# Reading a nanobody interface on a NifU N-terminal domain, one mutant at a time

The target is a NIF system FeS cluster assembly NifU N-terminal domain-containing protein from Gammaproteobacteria, and the binder is a nanobody. Residues are numbered sequentially along each chain.

Target sequence: MNPYSVRVREYFAEAAHAGDVAGGVSVLVDEQDVCLQFSASAEGDRVGAMRFRARACPHVIAAAEAACAALEGRPAADLIEFSARDLMDNLSVPVEKTGRILVLEDAIRALGQQVATDTGP

Starting nanobody: QVQLVESGGGLVQAGGSLRLSCTASGRTFSIIDMAWFRQAPGKEREFLATVLWTSGNAYYMDSVKGRFTISRDKGKNTVYLQMDSLKPEDTAVYYCTAFIYRGNFEDYWGQGTQVTVSS

Structure prediction before any mutation:
């Protein structure tokens, strides 16, 4: 069993960060067969809750779950500088789907910019 | 720099039990999942079980399902493997792994702990 294929399967099946953050900031992207929304609350200079909704392949959904698990509770600057490159290998993303992971990366970076703007005094 | 340190290995008679622990330590990291592997002499490394860090949900390979239980303590950054009804074929070095984010995503591996089950 390829451990990366187990990871995609389990993250897809157990997407603990699926949903919305009511009253938070959000970004919606719909391109390259990816319809993806991220939402987040701001807690000072940090991301509080972070959630996603997606209509996309299991690799994108697994990547969204991994990103939320990684970034929840971190400074907004971490979202602005987020790189999804490692997820392409860690989740065994087929070469033809790597563009979808870059769409996800751009969405997260845009979300980070909105969190940073909304937390200004 | 995340380090994983396993403990709890040793010698046990067939039918006995052991509990392995593995603690992740370091500065500023997020755990995504943790898992256990084992490697018997002359064999390839074998995946056993994983636990998703946020939910606590676990997945097991058939070879250990029902005998082994993986669990985690988020506050201690620690994963456990409770091993019951041990058999001589469970003799191996047991490795803990963690999928971790700290500016990038990376799998980390412990050094391993020996489990020996005598007949």
């Amino acid at each position: 069993m390829n451990p990366y294929s187990v990871r995609v399967r389990e993250y897809f099946a157990e997407a603990a960060h699926a949903g919305d953050v009511a009253g938070g900031v959000s970004v919606l992207v719909d391109e390259q067969d990816v319809c993806l929304q991220f939402s987040a609350s701001a807690e000072g200079d940090r991301v509080g809750a972070m959630r996603f909704r997606a209509r996309a392949c299991p690799h994108v959904i697994a990547a969204a779950e991994a990103a939320c698990a990684a970034l929840e509770g971190r400074p907004a600057a971490d979202l602005i500088e987020f790189s999804a490159r490692d997820l392409m290998d860690n989740l065994s993303v087929p070469v033809e789907k790597t563009g979808r992971i870059l769409v996800l990366e751009d969405a997260i970076r845009a979300l980070g910019q909105q969190v940073a703007t909304d937390t200004g005094p | 720099q995340v380090q994983l340190v396993e403990s709890g290995g040793g010698l046990v008679q067939a039918g006995g039990s052991l509990r392995l622990s593995c603690t992740a330590s370091g500065r500023t990291f997020s755990i995504i999942d943790m898992a256990w592997f084992r490697q018997a002499p002359g064999k390839e490394r074998e995946f056993l079980a994983t636990v998703l860090w946020t939910s606590g949900n676990a997945y097991y390979m058939d070879s250990v399902k029902g005998r082994f239980t993986i669990s985690r303590d988020k506050g201690k950054n620690t994963v456990y493997l409770q091993m019951d009804s041990l058999k001589p074929e469970d003799t191996a070095v047991y490795y803990c792994t963690a999928f971790i984010y700290r500016g990038n995503f990376e799998d980390y591996w412990g050094q391993g702990t020996q489990v020996t089950v005598s007949s």

Nothing here has been measured in a laboratory: the structures are computed, and each effect is called from a structure prediction model's own scoring of the interface.

In the starting model, the nanobody sits on the target's helices and nearby loops. From CDR1, Ile32 lies against the target's Tyr11, Ala66, Ala69 and Ala70, while Asp33 forms a salt bridge with the target's Arg7. From CDR2, Leu52 covers the target's Glu10, Tyr11 and Glu14. CDR3 brings Phe99, Tyr101 and Phe105 to the helices, and Asp107 makes a second salt bridge with Arg7. This design is the first parent.

1. What happens when Asn57 to Arg, Phe99 to Leu and Asn104 to Asp are made together? In the parent, Asn57 hydrogen-bonds to the target's Glu14, Phe99 packs against Arg7, Tyr11, Leu87 and Asn90, and Asn104 only grazes Asp86. Predicted binding is far weaker, so the parent stays. The model finds no dependable placement for the mutant, leaving no new contacts to read. One likely factor is that Leu99 offers less surface than the aromatic ring it replaces.

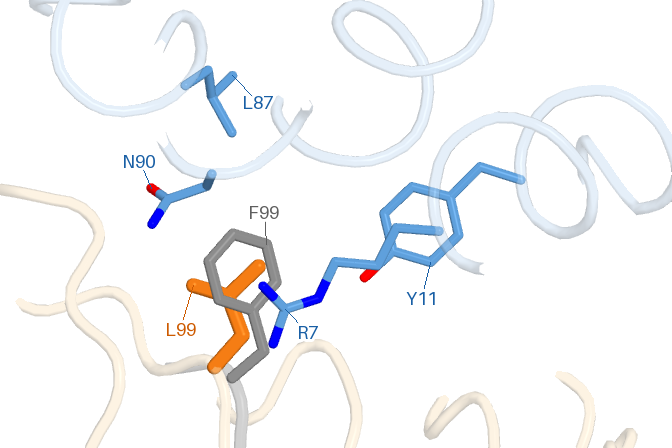
Phe99 to Leu, with the old side chain in gray, the new one in orange and the target's Arg7, Tyr11, Leu87 and Asn90 in blue. Only one of the repeated predictions is pictured each time, with dashes for its possible hydrogen bonds; the text follows the consensus of the predictions, so the two can differ.

2. Can CDR1 and CDR2 take Phe29 to Leu, Ser30 to Gly and Thr54 to Glu? Phe29 makes slight contact with the target's Arg74. Ser30 hydrogen-bonds to Arg74 and to the backbone of Ala70, and Thr54 rests on Ala16 and His17. The mutant ranks far lower, and the parent is kept. Its pose is too uncertain to show replacement contacts. Gly30 has no side chain with which to make Ser30's hydrogen bonds, which may explain part of the loss.

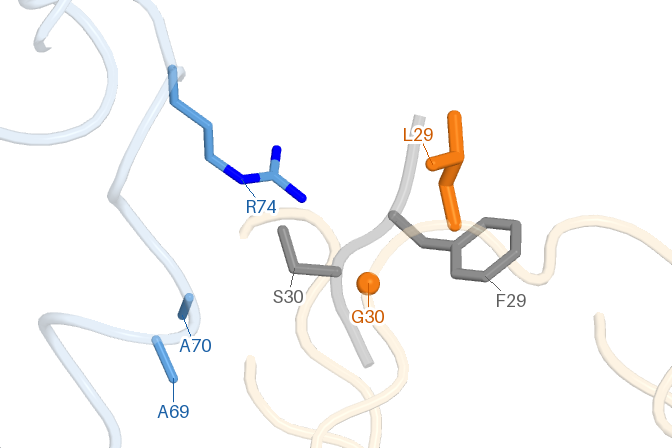
Ser30 to Gly and Phe29 to Leu, near the target's Ala69, Ala70 and Arg74.

3. How does the site respond to Ile32 to Thr, Asp33 to Tyr and Leu52 to His? These replace a greasy contact with the target's Tyr11 and three alanines, a salt bridge to Arg7, and packing on Glu10, Tyr11 and Glu14. The three edits are expected to hurt badly, and the parent remains. No trustworthy interface emerges. Thr32 is smaller and more polar than Ile, so it probably suits the alanine-lined patch less well.

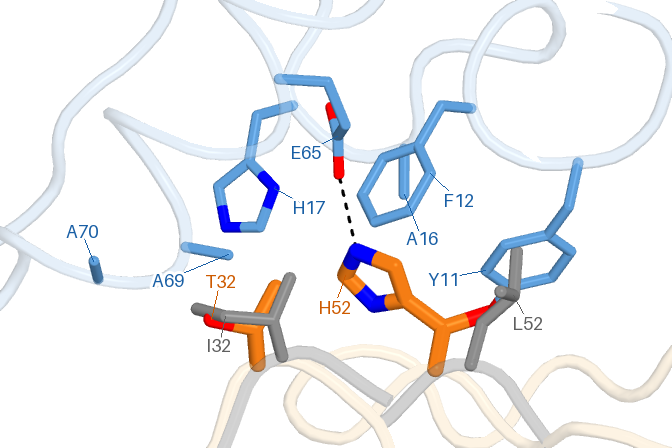
Leu52 to His and Ile32 to Thr, among target residues including Tyr11, Ala16, His17, Ala69 and Ala70.

4. What if Phe29 becomes Trp, Thr54 becomes His and Phe105 becomes Met? Phe29 has only a light touch on the target's Arg74, and Thr54 sits on Ala16 and His17. Phe105 is more deeply involved, packing on Ala66, Ala70, Phe82, Asp86 and Leu87. Predicted binding is weaker, though the drop is less severe than in the mutants above. The parent stands. The modelled pose is unreliable; a plausible cause is that Met105 lacks the ring that Phe105 sets against Phe82.

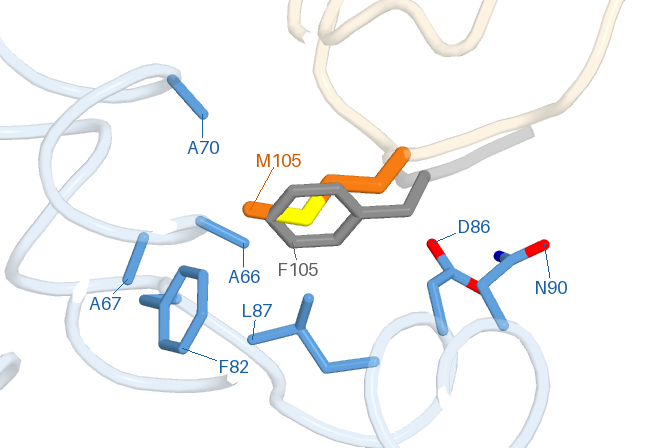
Phe105 to Met, with the target's Ala66, Ala70, Phe82, Asp86 and Leu87 among the residues drawn.

5. Does the interface tolerate Tyr59 to Asp, Tyr101 to His and Asp107 to Ala? Tyr59 packs on the target's Val6 and Glu10. Tyr101 covers Ala70, Leu71, Arg74 and Phe82, and Asp107 holds its salt bridge with Arg7. The mutant ranks far lower and is not carried forward. The model does not commit to a binding pose. Asp59 would place a negative charge near the target's Glu10, and that repulsion may contribute.

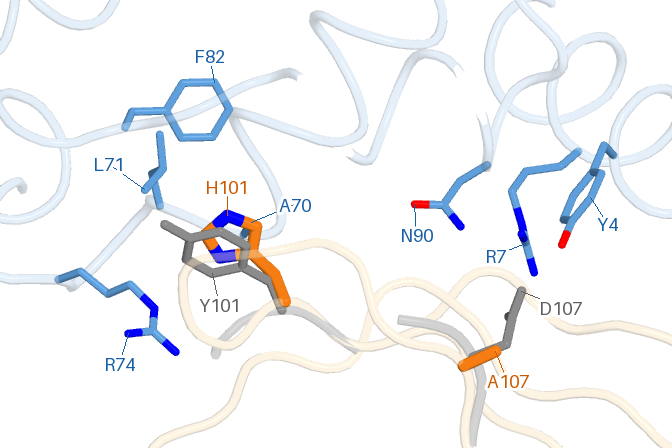
Tyr101 to His and Asp107 to Ala, laid onto the parent's pose, with target residues including Arg7, Ala70, Arg74 and Phe82.

6. What do Ile32 to Ala and Asp107 to Ser do as a pair? Ile32 fills the space beside the target's Tyr11, Ala66, Ala69 and Ala70; Asp107 is salt-bridged to Arg7. The pair is expected to hurt a great deal, so the parent is unchanged. With no settled pose, the new contacts are unknown. Ala32 is much smaller than Ile and probably leaves part of that greasy patch uncovered.

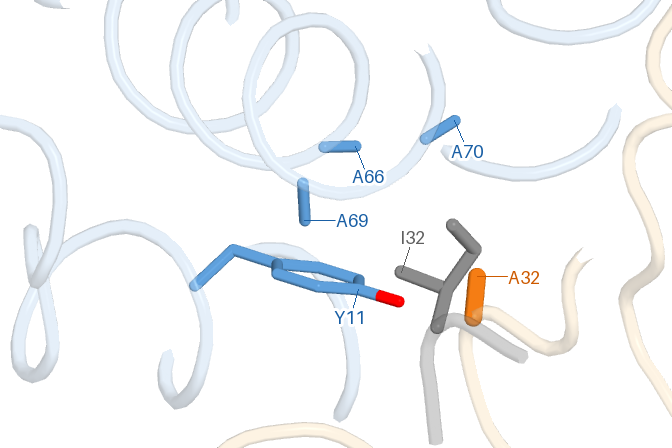
Ile32 to Ala, beside the target's Tyr11, Ala66, Ala69 and Ala70.

7. Would gentler substitutions fare differently: Asp33 to Glu, Leu52 to Thr and Tyr101 to Phe? Asp33 bridges to the target's Arg7 and hydrogen-bonds to Tyr11. Leu52 packs on Glu10, Tyr11 and Glu14, and Tyr101 on Ala70, Leu71, Arg74 and Phe82. Predicted binding falls sharply, and the parent holds its place. Again the model gives no firm placement. Thr52 has less greasy surface than Leu to set against Tyr11, a possible contributor.

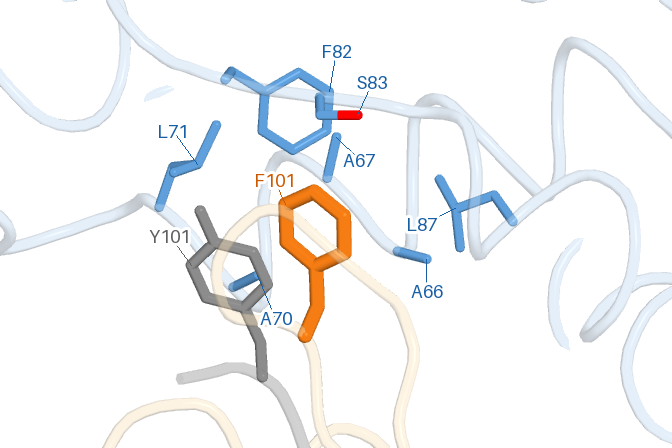
Tyr101 to Phe, laid onto the parent's pose, near target residues including Ala70, Leu71, Phe82 and Leu87.

8. And if Tyr101 to Phe comes instead with Ser30 to Asn and Thr54 to Gly? Ser30 hydrogen-bonds at the target's Ala70 and Arg74, Thr54 packs on Ala16 and His17, and Tyr101 lies over Ala70, Leu71, Arg74 and Phe82. This mutant ranks far lower too, and the parent continues. Its contacts cannot be read with confidence. Gly54 removes the side chain that met Ala16 and His17, which may matter.

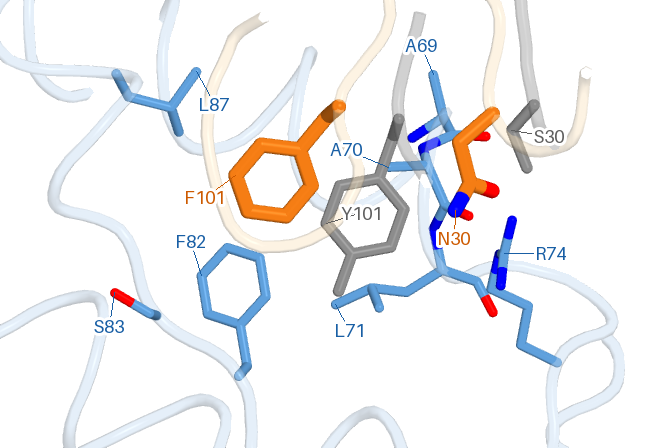
Tyr101 to Phe and Ser30 to Asn, laid onto the parent's pose, with target residues including Ala70, Leu71, Arg74 and Phe82.

9. Can the same Tyr101 to Phe edit work beside Leu52 to Ile and Tyr59 to Trp? Leu52 touches the target's Glu10, Tyr11 and Glu14; Tyr59 touches Val6 and Glu10; Tyr101 packs on Ala70, Leu71, Arg74 and Phe82. The combination is expected to hurt badly, and the parent stays. No convincing pose appears. All three replacements remain greasy or aromatic, and the contacts do not explain so large a loss.

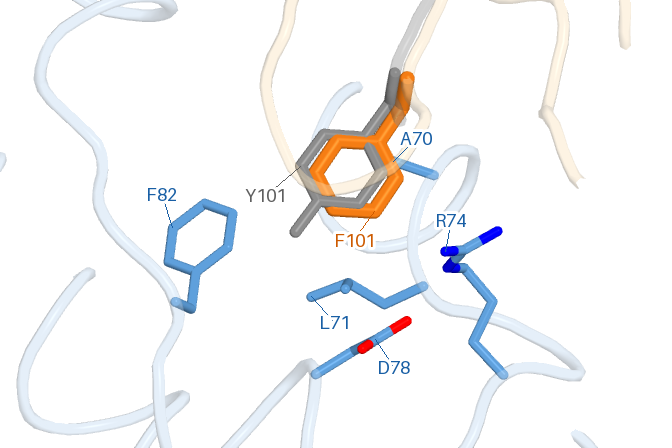
Tyr101 to Phe, with the target's Ala70, Leu71, Arg74, Asp78 and Phe82.

10. What follows from Asn104 to Tyr and Asp107 to Asn? Asn104 grazes the target's Asp86, while Asp107 makes a salt bridge with Arg7. Predicted binding is stronger, and this mutant becomes the parent, carrying both edits forward. Tyr104 still only grazes Asp86. Asn107 hydrogen-bonds to Arg7 and Asn90 and packs on Tyr4, while the nanobody's Phe47 gains contact with Met1. Asn107 gives up a charge but engages more polar partners, which is the likelier source of the gain.

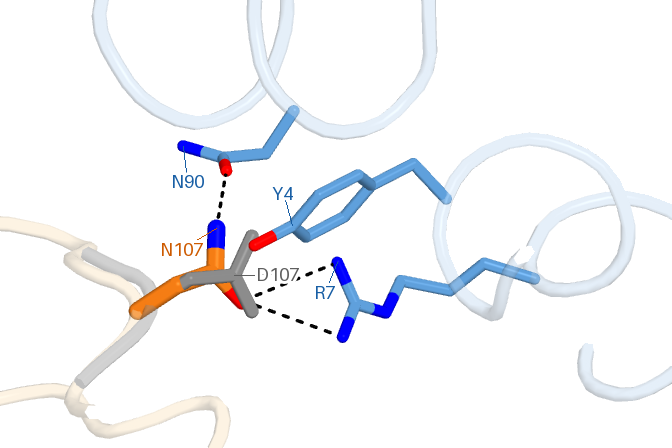
Asp107 to Asn, near the target's Tyr4, Arg7 and Asn90.

11. Starting from that parent, what do Ser30 to Asn, Glu106 to Pro and Asn107 to Asp bring? Ser30 hydrogen-bonds to the backbone of the target's Ala70, Glu106 has no steady contact, and Asn107 engages Tyr4, Arg7 and Asn90. The mutant ranks far lower, so Asn107 and the rest of the parent are retained. The predicted placement is not dependable. Proline stiffens a backbone, so Pro106 may disturb CDR3 even without touching the target itself.

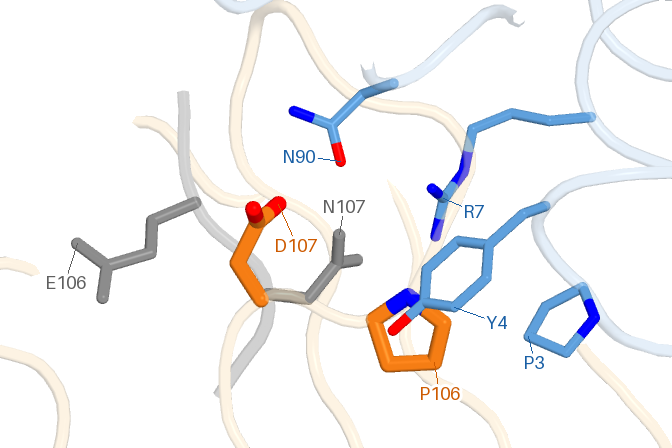
Asn107 to Asp and Glu106 to Pro, laid onto the parent's pose, near the target's Pro3, Tyr4, Arg7 and Asn90.

12. How about Ile32 to Leu, Phe99 to Tyr and Asn107 to Asp? Ile32 packs on the target's Tyr11 and its alanines, Phe99 on Arg7, Tyr11, Leu87 and Asn90, and Asn107 hydrogen-bonds to Arg7 and Asn90. Predicted binding is much weaker, and the parent survives. The model offers no clear pose. Each replacement resembles the residue it displaces, and nothing in the contacts shows which one does the damage.

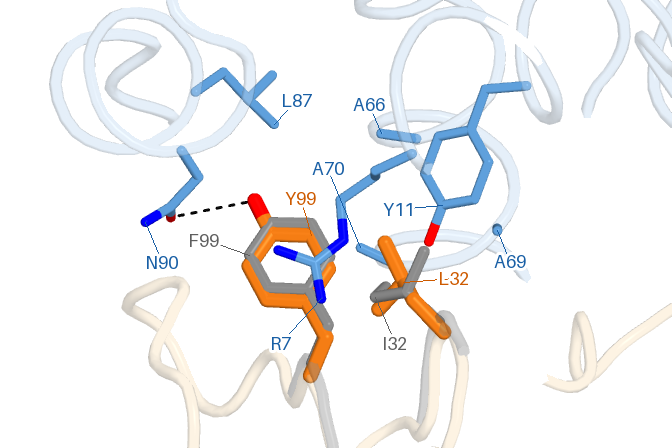
Ile32 to Leu and Phe99 to Tyr, with target residues including Arg7, Tyr11, Ala69, Ala70 and Asn90.

13. What is the effect of Leu52 to Lys with Tyr101 to Met? Leu52 lies on the target's Glu10, Tyr11 and Glu14, and Tyr101 on Ala70, Leu71, Arg74 and Phe82. The two edits are expected to hurt severely; neither is kept. The mutant's pose remains unresolved. Lys52 could in principle attract the two glutamates, but Met101 loses an aromatic ring, perhaps at greater cost.

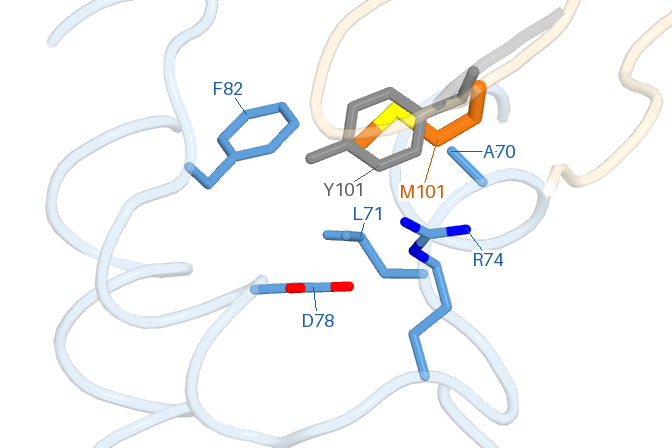
Tyr101 to Met, laid onto the parent's pose, near the target's Ala70, Leu71, Arg74, Asp78 and Phe82.

14. What becomes of the site with Asp33 to Met, Thr54 to Pro and Phe105 to Leu? Asp33 pairs with the target's Arg7 and Tyr11, Thr54 packs on Ala16 and His17, and Phe105 packs on Ala66, Ala70, Phe82, Asp86 and Leu87. The mutant ranks far lower, leaving the parent as it was. No reliable contacts replace the old ones. Met33 has no charge to offer Arg7, a reasonable partial explanation.

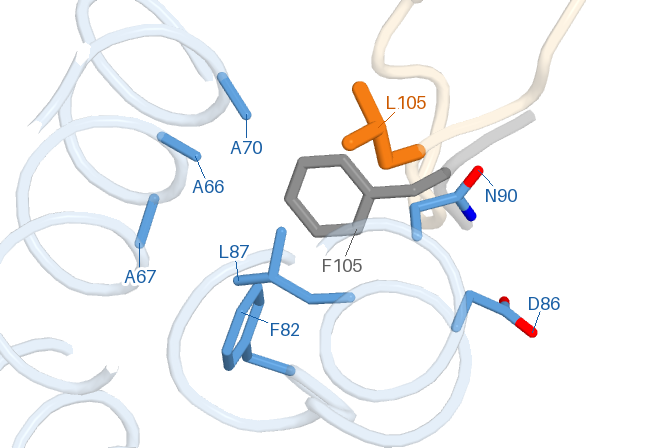
Phe105 to Leu, laid onto the parent's pose, with target residues including Ala66, Ala70, Phe82, Asp86 and Leu87.

15. Now consider Ile32 to Leu, Thr54 to Ser and Phe99 to Trp. Which way does this set push? Ile32 packs on the target's Tyr11, Ala66, Ala69 and Ala70, Thr54 on Ala16 and His17, and Phe99 on Arg7, Tyr11, Leu87 and Asn90. Predicted binding is stronger, and the mutant becomes the parent with all three edits. Trp99 keeps the old contacts, adds Ala66 and Leu91, and hydrogen-bonds to Asn90. Leu32 stays on Ala69 and Ala70, with a backbone hydrogen bond to Tyr11, while Ser54 makes only light contacts. Some contacts from Phe47 and Tyr59 disappear. Trp's larger aromatic surface probably helps, though the edits are not separated.

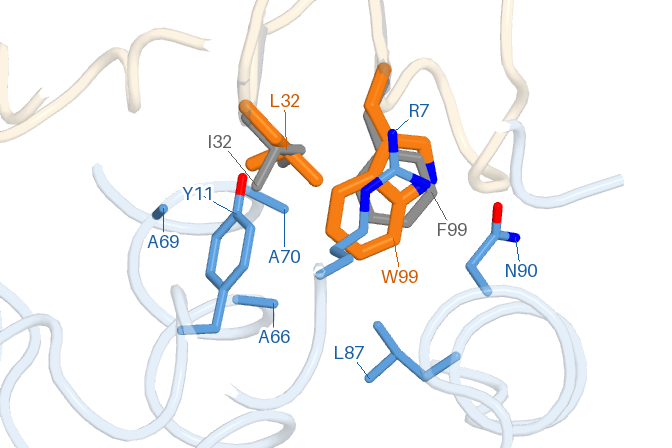
Phe99 to Trp and Ile32 to Leu, with target residues including Arg7, Tyr11, Ala66, Leu87 and Asn90.

16. Do Ala58 to Thr, Arg102 to Asn and Tyr104 to Asn shift the new parent? Ala58 has no steady contact, Arg102 brushes the target's Arg74, and Tyr104 brushes Asp86. The predicted effect is negligible, and the parent is retained. The three new residues touch just as little as the old ones. Elsewhere, Asp33 loses packing on Tyr11 and Asn107 loses its hydrogen bond to Asn90. The likely reason for so little change is that these positions carry little of the interface.

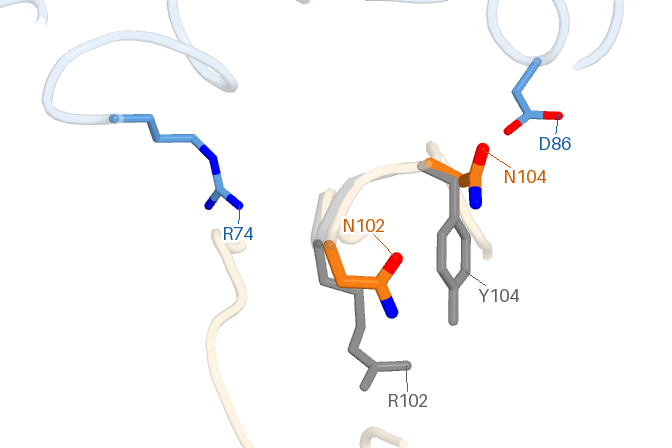
Arg102 to Asn and Tyr104 to Asn, near the target's Arg74 and Asp86.

17. And without the Arg102 edit, what do Ala58 to Thr and Tyr104 to Asn do? The starting contacts are the same: none that is steady for Ala58, and a faint one with the target's Asp86 for Tyr104. The mutant ranks level with the parent, which stays. Thr58 gains no steady contact, and Asn104 still only skims Asp86. This suggests that Tyr104 adds little, so Asn107 probably supplied most of the earlier gain.

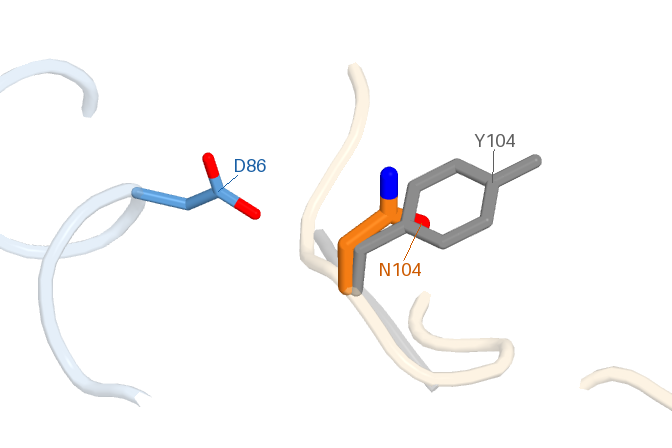
Tyr104 to Asn, beside the target's Asp86.

18. What if Leu52 to Phe is joined by Asn107 to Asp? Leu52 packs on the target's Glu10, Tyr11 and Glu14, while Asn107 hydrogen-bonds to Arg7, Asn90 and the backbone of Met1. Predicted binding is weaker, and the parent is kept. Here the pose is readable: Phe52 keeps Glu10 and Tyr11 but loses Glu14. Asp107 regains the salt bridge with Arg7 and contacts Tyr4, yet gives up Asn90 and the Met1 backbone. Those lost polar partners may outweigh the recovered charge pair, although Phe52 could share the blame.

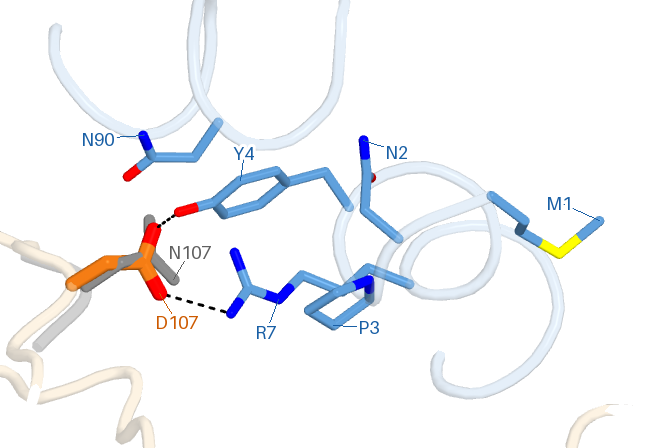
Asn107 to Asp, with the target's Met1, Asn2, Pro3, Tyr4, Arg7 and Asn90.

The best design is therefore the parent that carries Ile32 to Leu, Thr54 to Ser, Phe99 to Trp, Asn104 to Tyr and Asp107 to Asn. Its predicted binding is far stronger than the starting design's, and its modelled interface is confident.

Final nanobody: QVQLVESGGGLVQAGGSLRLSCTASGRTFSILDMAWFRQAPGKEREFLATVLWSSGNAYYMDSVKGRFTISRDKGKNTVYLQMDSLKPEDTAVYYCTAWIYRGYFENYWGQGTQVTVSS

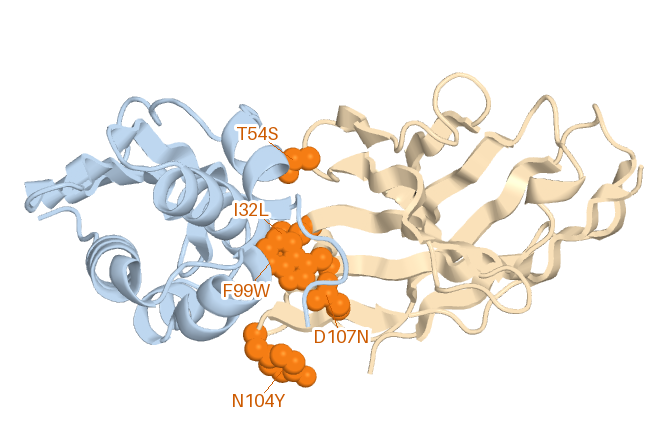
The whole final complex, with the target in pale blue, the binder in pale orange and the side chains that differ from the start as orange spheres.

What does this target want from a binder? The predictions favor a broad aromatic residue at position 99, where Trp reaches the target's Arg7, Tyr11, Leu87 and Asn90. They favor Asn at 107, which can engage Arg7 and Asn90 together; every mutant with Asp restored there ranks lower, always alongside other edits. Tyr101 and Phe105 are best left alone, since no tested replacement helps, even the close Tyr101 to Phe. At 32, a mid-sized greasy residue suits the alanine patch, whereas Thr and Ala appear only in losing sets. Asp33 provides the charge for Arg7, Leu52 covers Tyr11 between two glutamates, and Ser30 reaches the Ala70 backbone; all changes at these positions also come in losing sets. Position 54 seems to accept a small Ser, but not Glu, His, Gly or Pro in the combinations tried. Positions 58, 102 and 104 look permissive. The things to avoid are shrinking the greasy contacts, adding negative charge near Glu10, and putting proline at 106, with the caution that most of these edits were never tested alone.